# Reading a nanobody interface with a WH1 domain

A phenylalanine on a surface loop sits at the center of this binding site, with a proline just along the chain. The target is a WH1 domain-containing protein from a bony vertebrate, and the sequence used here may be just one domain of it. The binder is a nanobody.

Target sequence: LSNSESSICQVRATVMVYDDTNKRWVPVGSDSPAFSRIQIYHNPATNTYRVVGRKMQADQQVVINCPIIKGMKYNQATPNFHQWRDARQVWGLNFGSKDDAALFAKSMMHALEAVSQGSI

Starting nanobody: QVQLVESGGGMVQPGGSLRLSCAASGFTFSDSHLSWVRRAPGKGPEWVSTILDGGSYTYYADSVKGRFTISRDNAKNTLYLQMNSLKPEDTALYYCARNRIGDDGKLVIDHWGQGTQVTVSS

All structures and binding effects described here are predicted by computation, and none is measured in a laboratory. Residues are numbered sequentially along each chain, without an antibody numbering scheme.

At the start, the binder's H33, I101 and L107 surround target F35, while its T50, Y59 and L107 meet target P33. The binder's CDR2 loop also reaches target M16, W25 and N80, and CDR1 meets target K98 on a helix. Each variant is built on the running best, initially this design, and compared with it.

## 1. Position 103

The first variant changes D to I at position 103 in CDR3, where the aspartate only grazes target M56. It ranks worse, and no reliable binding pose emerges. So faint a contact does not explain the loss, though this loop position may prefer a polar side chain.

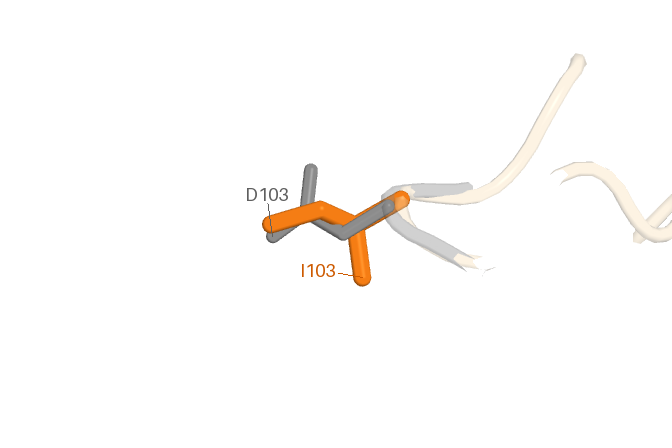
D to I at position 103, with the old side chain gray and the new one orange; target residues, blue in other close-ups, are too distant to appear. Dashes in these pictures mark polar contacts in a single prediction; the description keeps to bonds found in a majority of the models.

## 2. Positions 50, 59 and 105

This variant combines T to Q at position 50, Y to V at 59 and G to A at 105. The threonine rests on target P33, the tyrosine covers target D31 through P33, and the glycine forms a backbone-to-backbone hydrogen bond with target F35.

The combination is strongly disfavored by the calculation, and its placement is uncertain. All three substitutions face the same target loop, so any of them could spoil the fit.

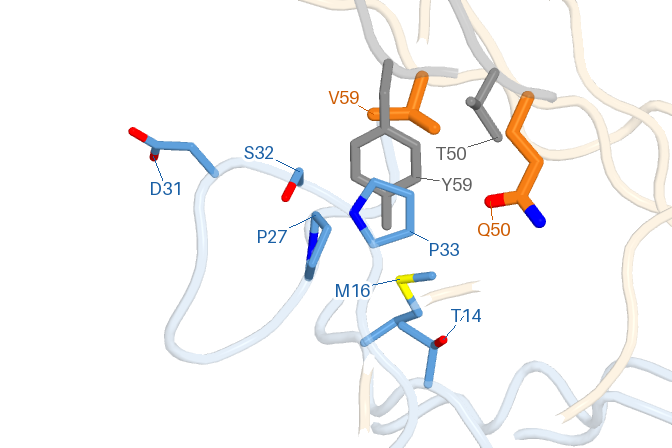
Y to V at position 59 and T to Q at 50, with target P27, D31, S32 and P33.

## 3. Position 31

D to E at position 31 lengthens a CDR1 side chain that lies against target K98 and forms a salt bridge with it. The variant ranks about the same and is not kept. Glutamate retains the charge and the salt bridge, which probably explains the even result.

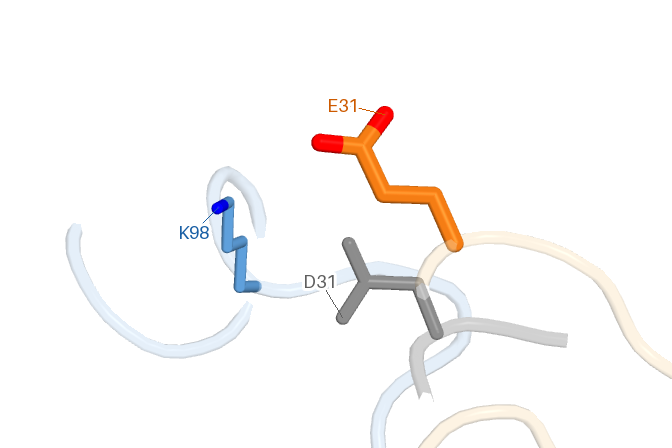
D to E at position 31, beside target K98.

## 4. Positions 50, 104 and 107

Here T to I at position 50 joins D to M at 104 and L to Y at 107. The threonine touches target P33, the aspartate brushes target M56 and Q57, and the leucine sits against target P33 and F35.

The variant comes out far behind in the prediction, without a dependable pose. Larger side chains may crowd the target's proline, but their effects cannot be separated.

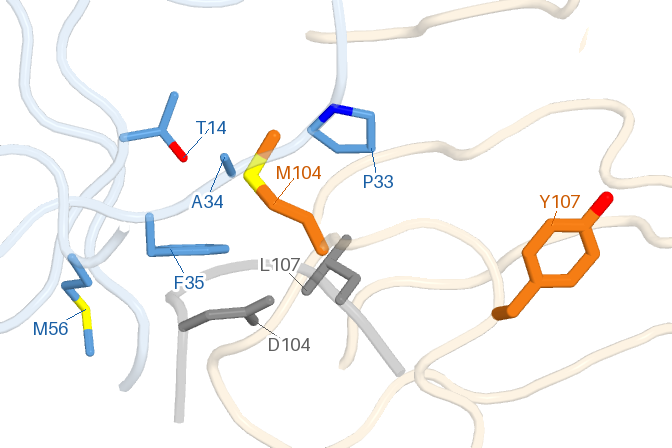
D to M at position 104 and L to Y at 107, laid onto the earlier pose near target P33, F35 and M56.

## 5. Position 53

D to N at position 53 removes a charge from CDR2 while preserving the side chain's shape. The aspartate touches target N80 and hydrogen-bonds to it.

The substitution is strongly favored by the calculation and enters the running best. Asparagine keeps the bond to target N80 and adds others to N94 and the backbone of F95. Nearby, binder D31 trades its salt bridge for a bond to the backbone of target K98, and binder S30 also bonds to that lysine. An amide can donate hydrogen bonds and is easier to withdraw from water than a carboxylate, so it plausibly suits this polar, uncharged patch.

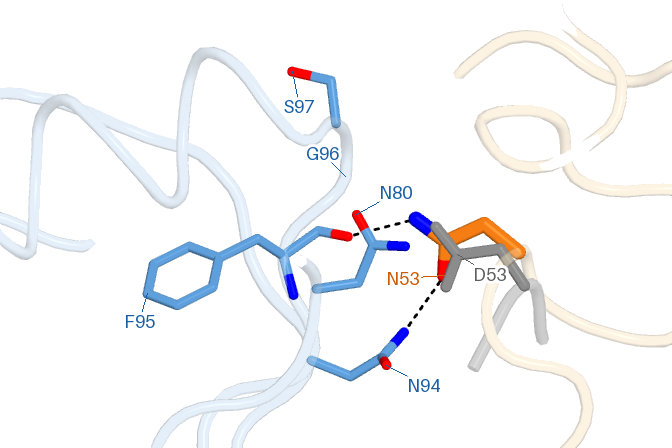
D to N at position 53, with target N80, N94 and F95.

## 6. Position 33

H to Y at position 33 enlarges a CDR1 ring that contacts target F35 and G96 and hydrogen-bonds to the G96 backbone. The variant ranks far worse. Tyrosine makes the same contacts, although binder Y59 loses touch with target S32. The contacts hardly explain so large a drop; the space may simply suit a smaller ring.

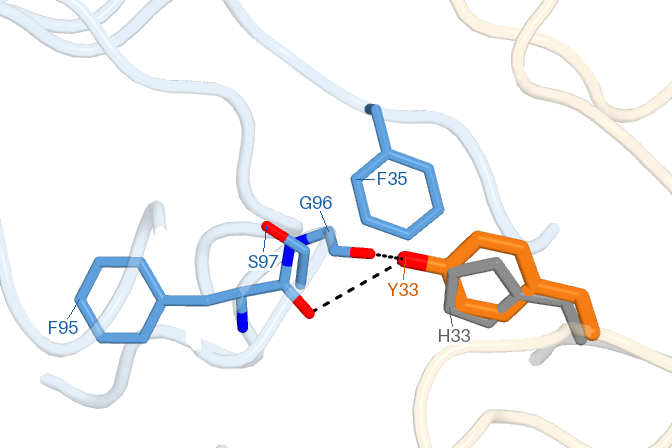
H to Y at position 33, with target F35 and G96.

## 7. Position 31

D to E at position 31 returns, now alongside binder N53. In this setting the aspartate touches target S97 and K98 and bonds to the K98 backbone.

The substitution is computed to be unfavorable. Glutamate keeps the backbone bond but leaves target S97, and binder S30 loses its bond to target K98. Extra length seems acceptable in a flexible salt bridge but awkward close to the target's backbone.

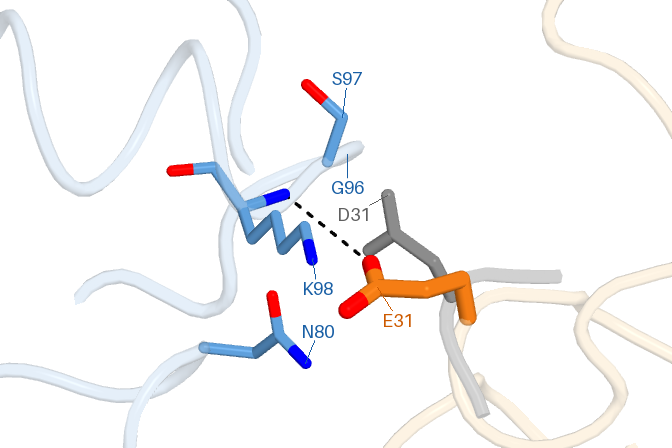
D to E at position 31, with target N80, S97 and K98.

## 8. Positions 53, 59 and 105

The substitutions are N to Y at position 53, Y to N at 59 and G to I at 105. The asparagine bonds to target N80, N94 and F95, the tyrosine lies on target S32 and P33, and the glycine pairs with the backbone of target F35.

This set ranks far worse and cannot be placed reliably on the target. Bulk at 53 or 105, or the missing ring at 59, could each contribute.

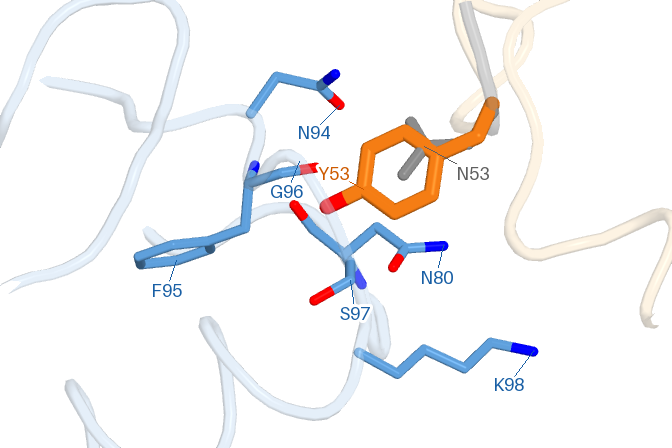
N to Y at position 53, laid onto the earlier pose beside target N80, N94 and F95.

## 9. Position 53

N to T at position 53 replaces the amide that bonds to target N80, N94 and F95 with a shorter side chain bearing a hydroxyl. The variant comes out level in the prediction, so asparagine stays.

Threonine bonds only to target N80, while binder L52 and S56 pick up contacts with target N94. Since both small neutral residues do well, losing aspartate's charge probably matters more than any particular bond of asparagine.

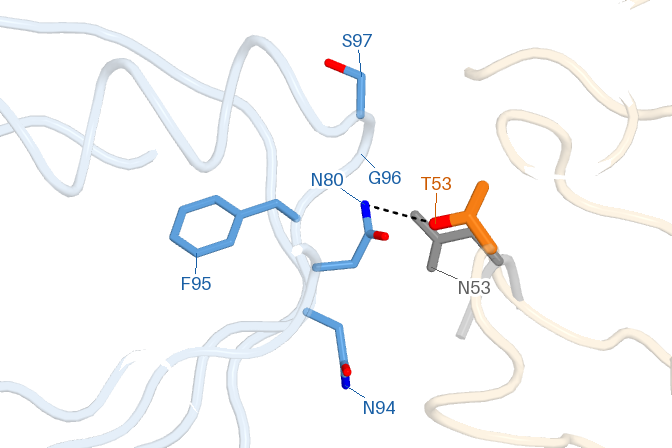
N to T at position 53, with target N80, N94 and F95.

## 10. Positions 31, 103 and 105

This variant makes D to E at position 31, D to W at 103 and G to T at 105. Beforehand, binder D31 meets target S97 and K98, binder D103 skims target M56, and the glycine bonds to target F35.

The result is computed to be highly unfavorable. The nanobody adopts a different pose, with the tryptophan against target K73, Y74, M109 and L112. The glutamate has no lasting contact, and the threonine only brushes target Q76. The tryptophan's new patch apparently cannot make up for what is lost.

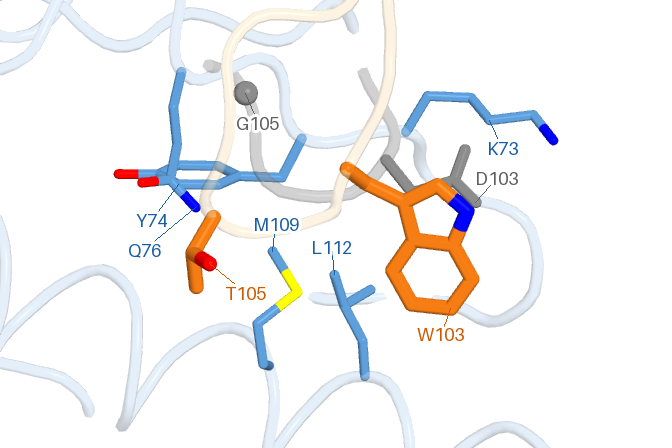
D to W at position 103 and G to T at 105, with the old binder laid onto the new pose near target K73, Y74, Q76, M109 and L112.

## 11. Position 59

Y to H at position 59 puts a smaller ring where tyrosine lies against target S32 and P33. It ranks better and becomes the running best.

Histidine keeps those contacts and hydrogen-bonds to the backbone of target D31, a plausible source of the gain. Rearrangement may also matter, as binder Y57 leaves target W25, F81 and N94 for P27 and P33.

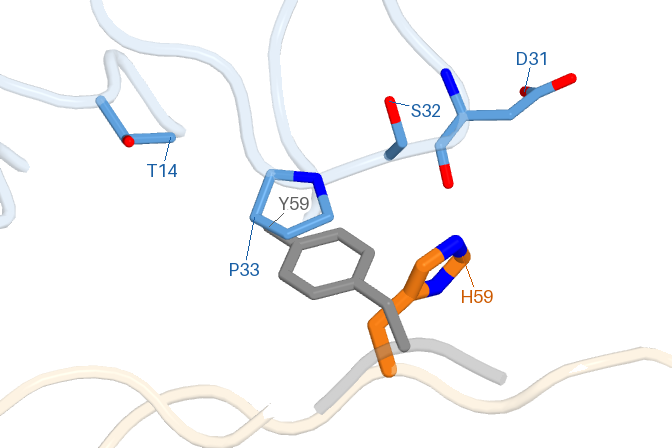
Y to H at position 59, with target D31, S32 and P33.

## 12. Positions 56, 57 and 59

Within CDR2, S to I at position 56 accompanies Y to V at 57 and H to Y at 59. The serine bonds to target N94, the tyrosine touches target M16, P27 and P33, and the histidine engages target D31 through P33.

The variant comes out ahead in the prediction, and all three substitutions carry forward. Isoleucine meets target F81, valine meets target M16, F81 and N94, and the restored tyrosine spans target P27 and D31 through P33. The branched hydrophobic pair likely suits the nonpolar face of the target's strands. No single substitution can take the credit, and the preferred ring at 59 may depend on its neighbors.

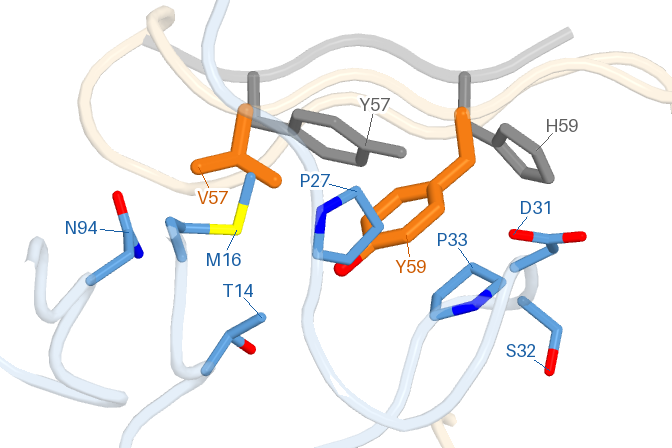
H to Y at position 59 and Y to V at 57, with target M16, P27, P33 and N94.

## 13. Positions 52, 101 and 105

Next come L to F at position 52, I to L at 101 and G to S at 105. All three original residues contact target F35; the leucine also reaches target N94, and the isoleucine target R12.

The calculation strongly disfavors this variant. The pose shifts, the new phenylalanine misses target F35, and the serine bonds to target S32 in place of F35. Across the interface, binder D31 loses contacts too. Added bulk around target F35 may push the binder out of register, though the cause is not isolated.

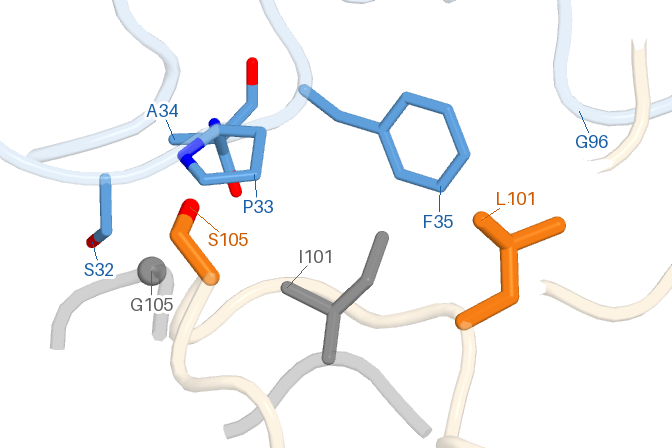
G to S at position 105 and I to L at 101, with the old binder laid onto the new pose near target S32, A34, F35 and G96.

## 14. Position 99

N to L at position 99 alters a CDR3 residue with no persistent target contact. The substitution is computed to be roughly neutral and is not retained. Leucine also makes no lasting contact, so its hydrophobic surface presumably has little to offer.

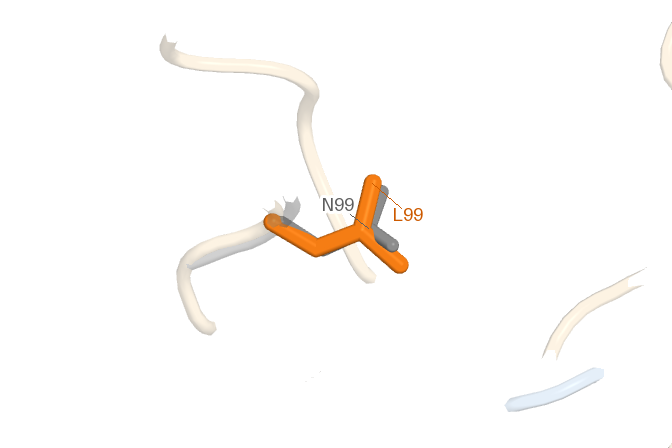
N to L at position 99, with no target residue near enough to draw.

## 15. Position 31

D to T at position 31 removes a carboxylate that now bonds to target N80 and the K98 backbone and lies against target S97. The variant comes out behind in the prediction. Threonine holds none of these contacts, and binder H33 no longer rests against target G96. Aspartate's reach and hydrogen-bond acceptors seem better matched to this spot.

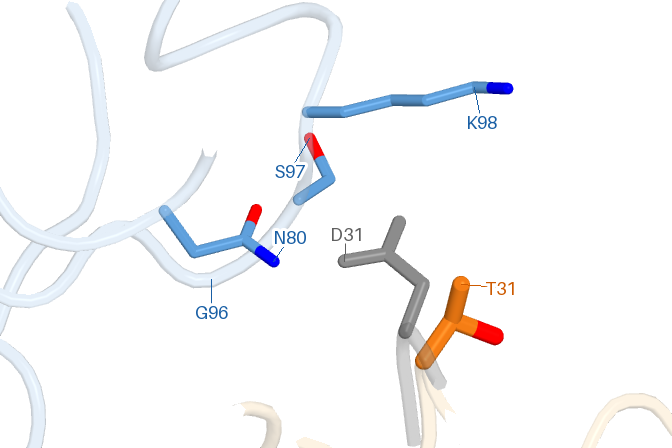
D to T at position 31, with target N80, S97 and K98.

## 16. Position 59

Y to W at position 59 widens the ring covering target P27 and D31 through P33. The ranking is essentially unchanged, and tyrosine stays. Tryptophan adds a contact with target T14 and a bond to the backbone of target S32, while target N80 switches its hydrogen bond from binder D31 to N53. Extra contacts evidently need not strengthen predicted binding.

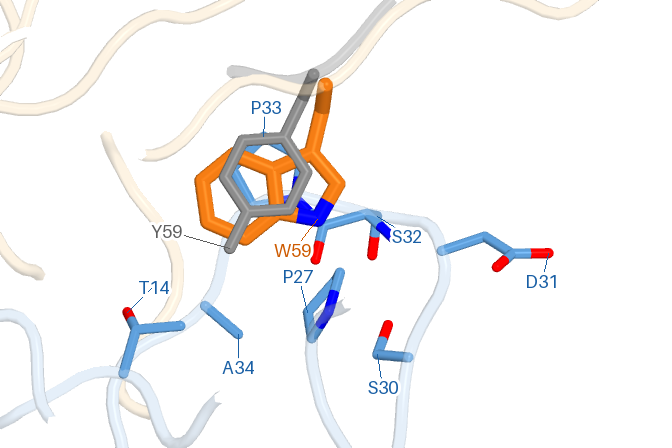
Y to W at position 59, with target T14, P27, S32 and P33.

## 17. Position 54

G to S at position 54 adds a small polar side chain where CDR2 makes only glancing contact with target N80. It is computed to be favorable and joins the running best. Serine hydrogen-bonds to target N94, and binder I56 now reaches target W25. The gain plausibly comes from supplying a polar partner with little added bulk.

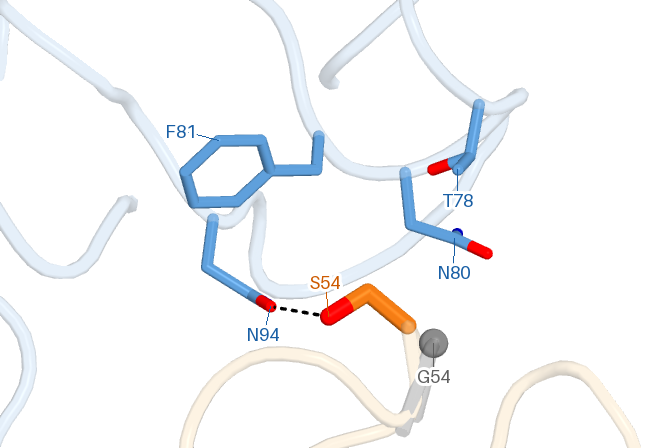
G to S at position 54, with target T78, N80, F81 and N94.

## What this target wants

Variant 17 is the best design overall. It ranks far better than the start and has a confidently predicted interface. Its net changes all lie in CDR2: D to N at position 53, G to S at 54, S to I at 56 and Y to V at 57.

Final nanobody: QVQLVESGGGMVQPGGSLRLSCAASGFTFSDSHLSWVRRAPGKGPEWVSTILNSGIVTYYADSVKGRFTISRDNAKNTLYLQMNSLKPEDTALYYCARNRIGDDGKLVIDHWGQGTQVTVSS

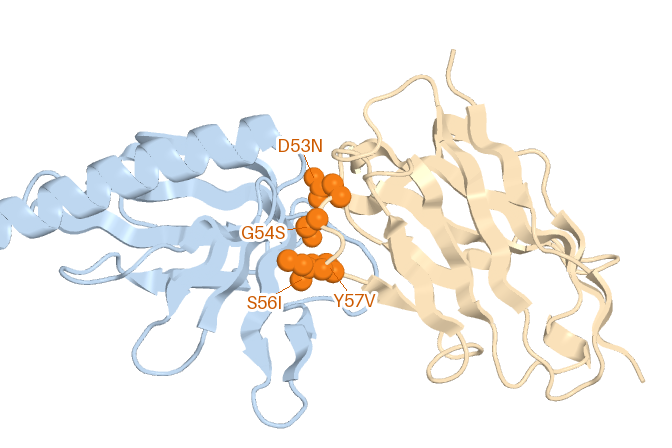
The final complex, with the target pale blue, the binder pale orange and side chains that differ from the start as orange spheres.

The predictions favor small, neutral hydrogen-bonding residues facing target N80 and N94: asparagine or threonine at binder position 53, and serine at 54. Over target M16, W25 and F81, they favor isoleucine at 56 and valine at 57, assessed only together with tyrosine at 59. Position 59 accommodates several aromatic rings along the target's D31 to P33 loop, while binder position 31 does best with aspartate beside target S97 and K98.

Around target P33 and F35, the favored design keeps binder H33, W47, T50, L52, I101 and L107 in contact, with G105 supplying a backbone hydrogen bond. Every variant replacing that glycine or T50 ranks far worse, although each carries other substitutions too. The predictions argue against a negative charge at 53, tyrosine at 33 and isoleucine at 103 and, more tentatively, against added bulk where positions 50, 105 and 107 meet the target's phenylalanine loop.